# Interface edits in a minibinder against an EthD domain-containing protein

The target is an EthD domain-containing protein.

Target sequence: MPDPKGLLLVTMEPPASLEDEFNDWYDTEHAPQRRALPGFESASRWVCLAGWPRWLALYDMTSPAAVDTPEYRAVSGSNGTPWSRRVLPRTVGRERVVARQIAPGSATARPVAEVARLVAARYPGQPGPGAVAALVERAGTLPGLLQLRAFATLGADETWVLADYARPLPQDRAVEAFAALGEGGATTLNLYAPYRRGPAA

Starting binder sequence: MSDDFEFAQREFNKKRRKIRRKLLKALRKLAKKKRDGGASDDDAEELARKVNKFERKLHRMRAEMREKARSDDGDLEF

All structures and outcomes described here are computed predictions that no experiment has verified.

## Both binder helices and the tail

The first variant applies p.Asn13Ser/p.Arg17Lys/p.Lys32Arg/p.Arg62Ser to the starting binder, and predicted affinity decreases. Originally, binder Asn13 hydrogen-bonds to the backbone of target Arg94, and Arg17 forms a salt bridge with target Glu95. Lys32 only grazes target Glu176, while Arg62, on helix 2, lies against target Trp52. The variant has no reliable binding mode, so its contacts are unknown and no single edit can be blamed.

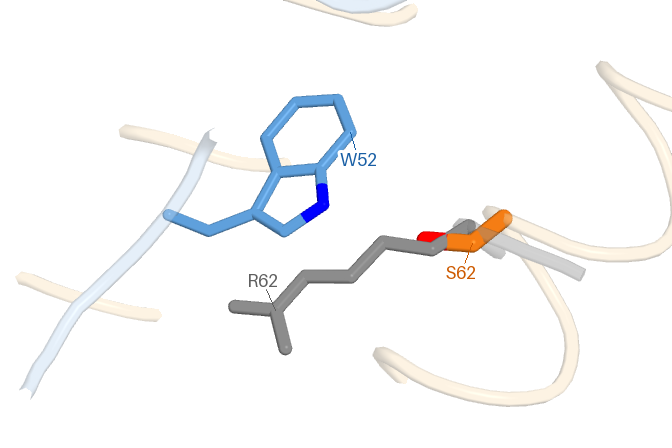
The p.Arg62Ser edit beside target Trp52, with the variant overlaid on the earlier pose, the old side chain in gray, the new one in orange and target residues in blue. Dashes in these pictures mark polar contacts in a single prediction; only those that persist from model to model count as bonds in the text.

With p.Leu24Met/p.Arg35Phe/p.Leu76Tyr, predicted affinity also decreases. In the starting binder, Leu24 rests on target Ala186, Thr188 and Leu189, Arg35 pairs with target Glu176, and Leu76 in the tail touches target Pro89. Phenylalanine cannot supply the charge pair, but this variant's placement is also too uncertain to establish a cause. The starting design remains the current lead.

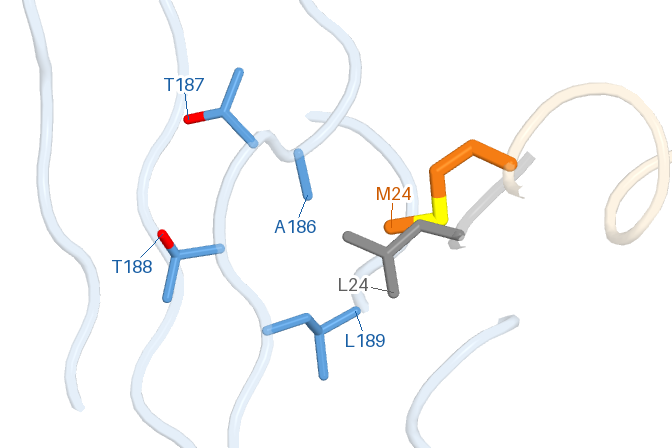
The p.Leu24Met edit near target Ala186, Thr187, Thr188 and Leu189, with the variant overlaid on the earlier pose.

## Helix 1 and the target loop around Gly93

The edit p.Gln9Asn increases predicted affinity. Binder Gln9 hydrogen-bonds to the backbone of target Thr91 and Gly93. Asparagine, one methylene shorter, bonds to the backbone of Gly93 and Arg94 instead and also leans on Arg94, while binder Phe5 gains contact with target Pro89. The shorter amide probably matches the spacing of this loop better. The variant becomes the current lead.

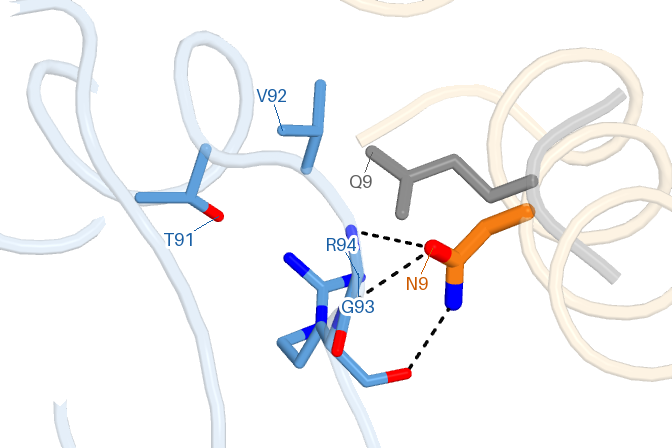
The p.Gln9Asn edit beside target Thr91, Val92, Gly93 and Arg94.

Predicted affinity decreases with p.Asn13Ile/p.Leu27Ile/p.Met65Lys. Binder Ile13 touches target Trp52, Gly93 and Glu95, but lacks the amide that bonded to the Arg94 backbone. Ile27 adds target Asp172 to the existing Val175 contact, and Lys65 keeps methionine's contact with target Val92. Elsewhere, binder Arg62 gains a salt bridge to target Glu13, while Arg16 loses one to target Glu95. The missing hydrogen bond may matter, although the edits cannot be separated.

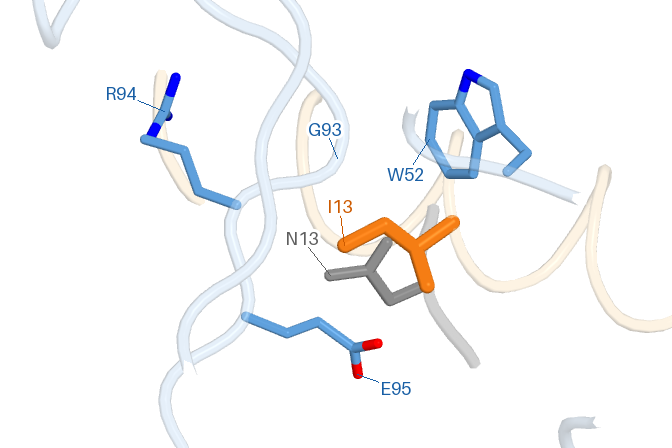
The p.Asn13Ile edit among target Trp52, Gly93, Arg94 and Glu95.

## Binder arginines facing target Trp52 and Glu176

On its own, p.Arg62Leu decreases predicted affinity. Both side chains contact target Trp52, but the variant loses the salt bridge between binder Arg16 and target Glu95. Arginine's long, charged side chain may suit the aromatic ring and its surroundings better than leucine does.

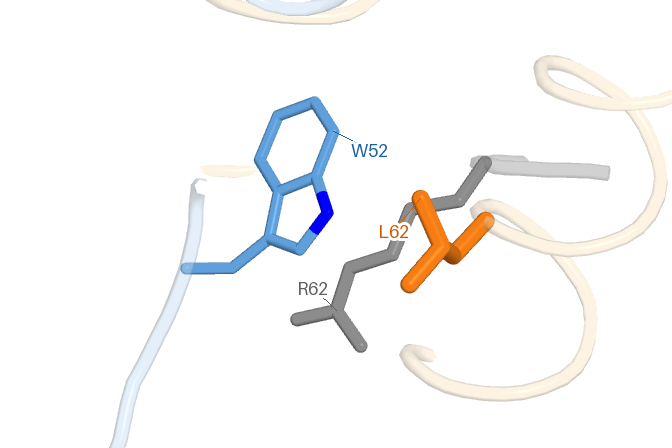
The p.Arg62Leu edit beside target Trp52.

For p.Arg35Met, the result is a decrease in predicted affinity. Binder Arg35, far along helix 1, forms a salt bridge with target Glu176, whereas methionine makes no lasting contact with the target. The likely cost is the charge pair, which a neutral side chain cannot replace.

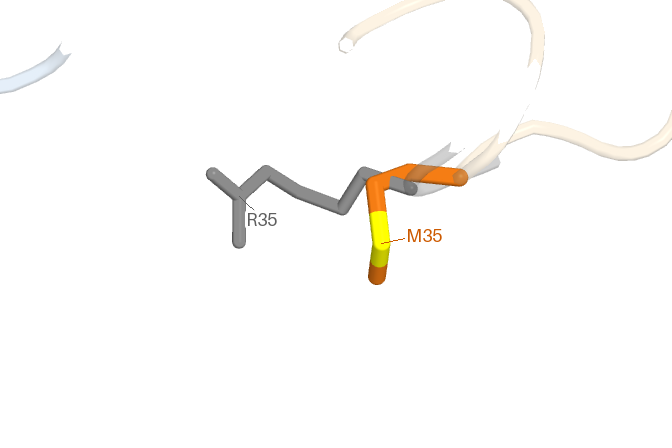
The p.Arg35Met edit, with the previous binder overlaid on the new pose and no target residue near enough to draw.

Combining p.Arg16Leu/p.Arg62Leu/p.Arg66Ile decreases predicted affinity sharply. In the current lead, binder Arg16 lies against target Trp52, hydrogen-bonds to its backbone and pairs with target Glu95. Arg62 also touches Trp52, and Arg66 pairs with target Glu13. Branched aliphatic residues can make none of these polar interactions, and the variant cannot be placed reliably. Leu62 is already unfavorable alone, but the shares of the other edits are unknown.

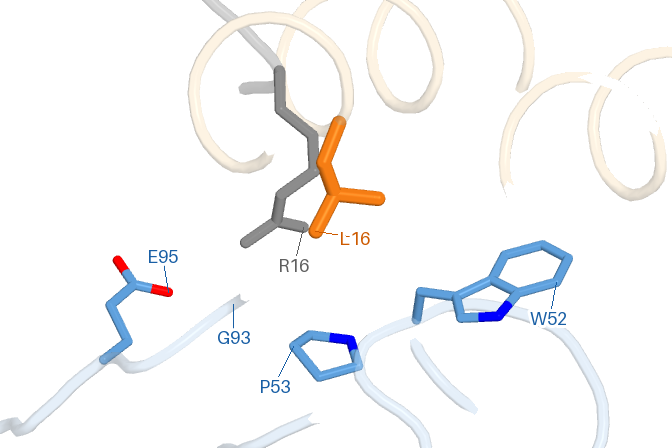
The p.Arg16Leu edit near target Trp52, Pro53, Gly93 and Glu95.

With p.Arg16Tyr, predicted affinity increases. Binder Tyr16 keeps the contact with target Trp52 but gives up arginine's backbone hydrogen bond and salt bridge, and binder Asn13 no longer touches target Glu95. The contacts alone do not explain the gain, though a broad aromatic ring may complement tryptophan well enough to outweigh these losses. Tyr16 joins Asn9 in the current lead.

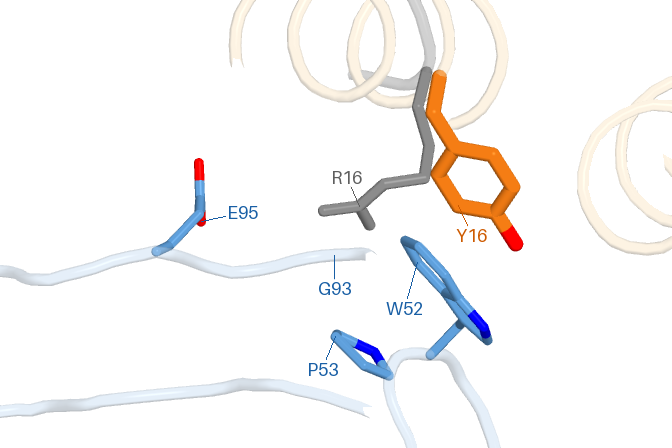
The p.Arg16Tyr edit near target Trp52, Pro53, Gly93 and Glu95.

## Helix 1 along target Trp52 and Arg94

The variant p.Phe5Met/p.Asn13Lys/p.Arg28Met/p.Arg35Lys shows a large decrease in predicted affinity. Binder Met5 loses phenylalanine's contacts with target Pro89 and Arg94, and Lys13 keeps the bond to the Arg94 backbone but leaves Gly93. Met28 and Lys35 preserve the contacts with target Ala179 and Glu176, respectively. The binder shifts, breaking Asn9's backbone hydrogen bonds and the salt bridge from binder Glu6 to target Arg94. This weakened hold on the loop plausibly explains the result, whichever edits cause it.

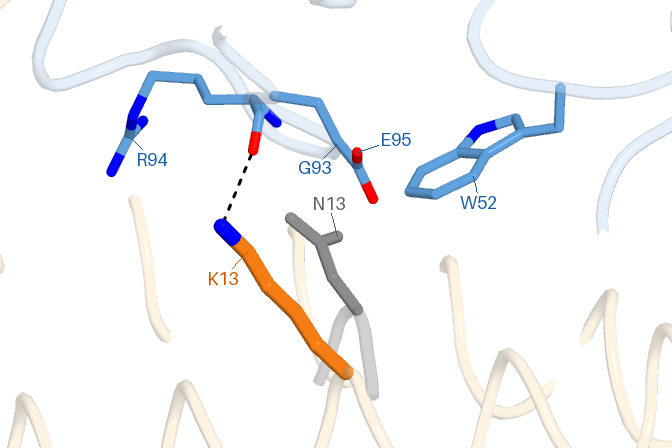
The p.Asn13Lys edit among target Trp52, Gly93, Arg94 and Glu95.

Predicted affinity decreases with p.Tyr16Phe. Either ring contacts target Trp52, and the contact that disappears is between binder Arg17 and target Arg122. Since only a hydroxyl is removed, that group appears to matter, although no hydrogen bond to the target accounts for its effect.

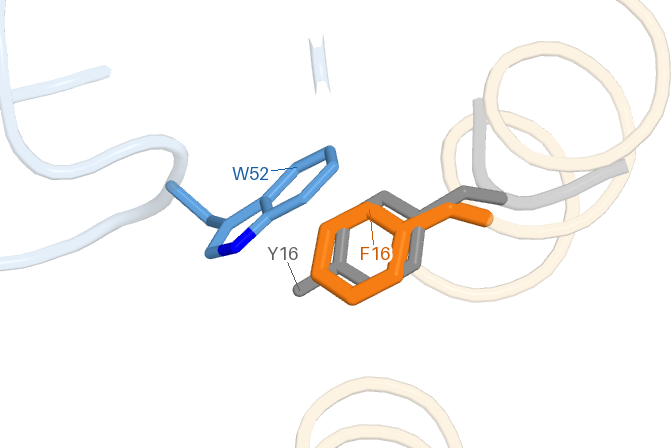
The p.Tyr16Phe edit beside target Trp52.

Introducing p.Asn9His/p.Arg20Lys/p.Leu24Val/p.Arg62Met decreases predicted affinity substantially. Binder His9 retains the backbone bonds to target Gly93 and Arg94, and Met62 still touches target Trp52. Lys20, however, only brushes the target, where arginine hydrogen-bonded to Asn190 and the Leu189 backbone. The smaller Val24 keeps target Leu189 and gains Ala179, but loses Ala186 and Thr188. The binder also moves, bringing its Arg66 near the like-charged target Arg54. Poorer anchoring around target Leu189 is a plausible contributor, but no edit is isolated.

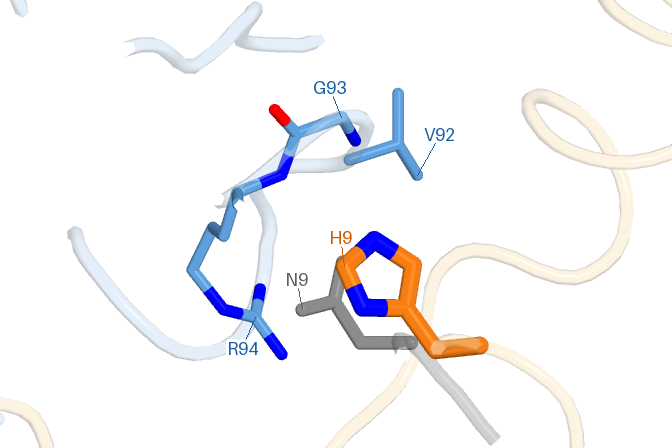
The p.Asn9His edit beside target Val92, Gly93 and Arg94.

The single edit p.Asn13Tyr decreases predicted affinity. Binder Tyr13 reaches target Trp52 and hydrogen-bonds to the backbone of Gly93 rather than Arg94. The binder shifts, and although its Arg20 gains a bond to the Trp52 backbone, Asn9 loses its bonds to the loop and Phe5 leaves target Pro89. The ring seems too bulky to let neighboring residues stay in register.

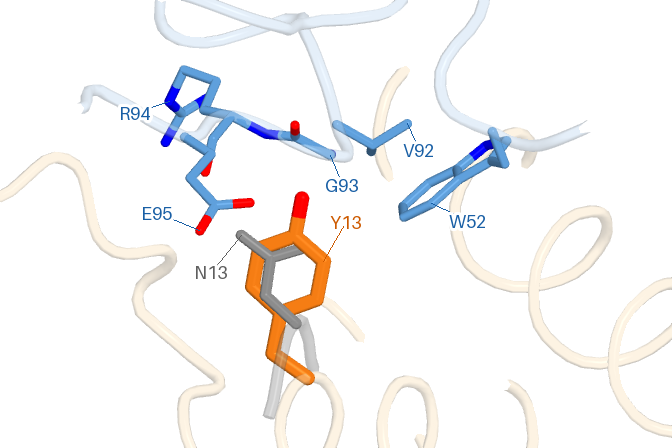
The p.Asn13Tyr edit among target Trp52, Val92, Gly93, Arg94 and Glu95.

## The target helix around Val175 and the adjoining surfaces

With p.Leu27Tyr/p.Ala31Leu/p.Arg66Met, predicted affinity increases. Binder Tyr27 keeps the contact with target Val175 and adds a hydrogen bond to Asp172. Leu31 covers target Asp172, Val175 and Glu176, where alanine reached only Glu176. On helix 2, Met66 trades the salt bridge to target Glu13 for packing against Glu13, Pro14, Pro15 and Val92, and binder Arg70 now touches target Pro15. Fuller coverage of both patches probably helps, though individual contributions are unresolved. All three edits enter the current lead.

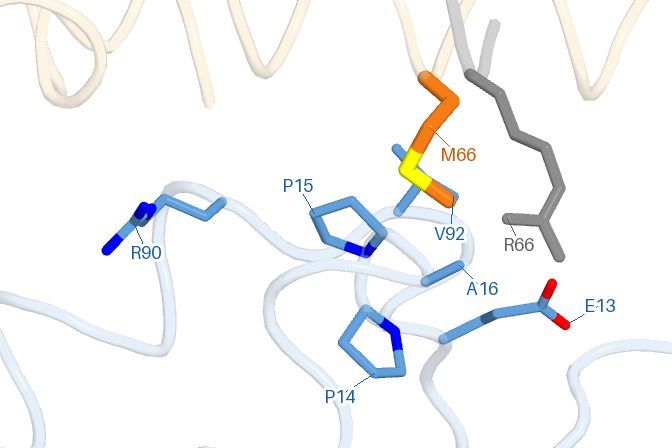
The p.Arg66Met edit near target Glu13, Pro14, Pro15, Ala16, Arg90 and Val92.

A steep decrease in predicted affinity follows p.Arg20Tyr/p.Arg28Tyr/p.Arg62Phe/p.Ala69Leu. Binder Tyr20 keeps the hydrogen bonds to target Leu189 and Asn190 and adds contact with Gly51 and Thr188. Phe62 extends from target Trp52 to Glu13 and Val92, while Tyr28 and Leu69 stay on target Ala179 and Arg90, respectively. Elsewhere, binder Tyr27 loses its bond to target Asp172, Arg70 leaves target Pro15, and Asp73 packs less against target Arg90. These changes do not readily explain so large a drop; added bulk or the removal of three positive charges may contribute.

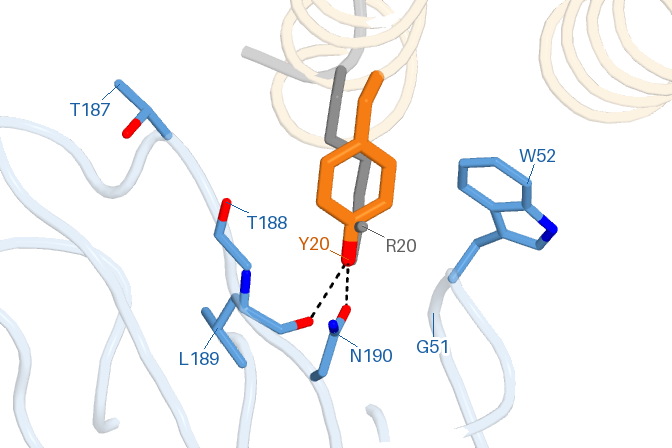
The p.Arg20Tyr edit near target Gly51, Trp52, Thr187, Thr188, Leu189 and Asn190.

## The binder's ends and target Pro89 and Arg90

The edit p.Met1Ser leaves predicted affinity essentially unchanged. Neither residue at the binder's N-terminus holds a persistent target contact in this background, which fits the neutral result. The current lead keeps Met1.

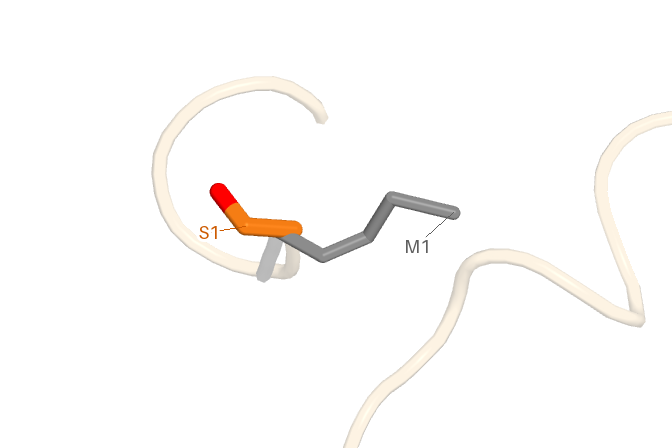
The p.Met1Ser edit, with no target residue near enough to draw.

For p.Phe5Met/p.Ala44Leu/p.Arg70Leu/p.Asp73Ala, predicted affinity increases. Binder Met5 keeps target Pro89 but loses Arg94, and position 44 has no stable target contact before or after. Leu70 touches target Arg90 as well as Pro15. Ala73 stays against target Arg90, with a hydrogen bond from its own backbone in place of aspartate's salt bridge. Binder Glu6 loses its salt bridge to target Arg94. Closer packing around Arg90, without a competing positive charge at binder position 70, may explain the gain, but no edit can be credited alone. All four are kept.

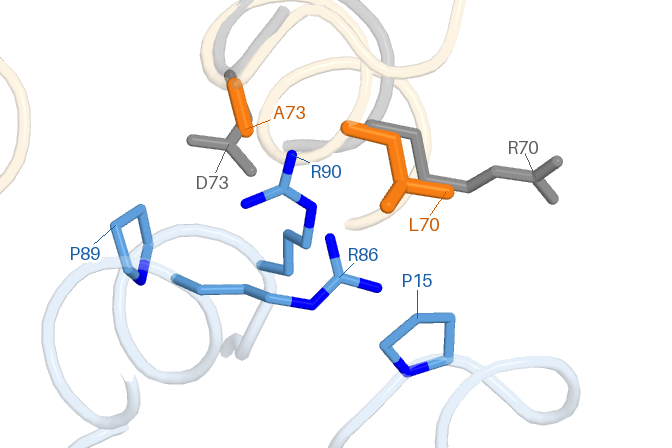
The p.Arg70Leu and p.Asp73Ala edits near target Pro15, Arg86, Pro89 and Arg90.

## The resulting complex

The best design carries p.Phe5Met/p.Gln9Asn/p.Arg16Tyr/p.Leu27Tyr/p.Ala31Leu/p.Ala44Leu/p.Arg66Met/p.Arg70Leu/p.Asp73Ala. Its predicted affinity is far higher than that of the starting binder, and its interface is modelled with confidence.

Final binder sequence: MSDDMEFANREFNKKYRKIRRKLLKAYRKLLKKKRDGGASDDDLEELARKVNKFERKLHRMRAEMMEKALSDAGDLEF

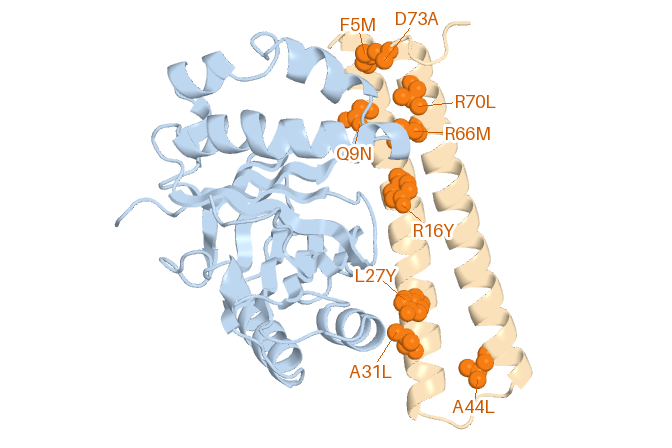
The whole final complex, with the target in pale blue, the binder in pale orange and side chains that differ from the start as orange spheres.

## What the target favors

Along helix 1, the predictions favor short amides at binder positions 9 and 13 to bond with the target backbone around Arg94. Target Trp52 is best served by tyrosine at binder position 16 and arginine at 62, with Phe12 alongside. Binder Arg35 supplies a useful charge opposite target Glu176. Binder Arg17 at target Glu95, and Arg20 and Leu24 around target Leu189, persist throughout, although none is tested alone.

With support only from combined edits, the predictions also favor binder Tyr27 and Leu31 against target Asp172 and Val175. The same holds for nonpolar Met66, Leu70 and Ala73 over the target surface formed by Pro14, Pro15, Arg90 and Val92.

The predictions argue against a bulky ring at binder position 13, phenylalanine in place of Tyr16, leucine at 62 and loss of the charge at 35. Every variant that shifts the binder has lower predicted affinity, so added packing appears most useful when it preserves the existing fit and the hydrogen bonds to the target backbone.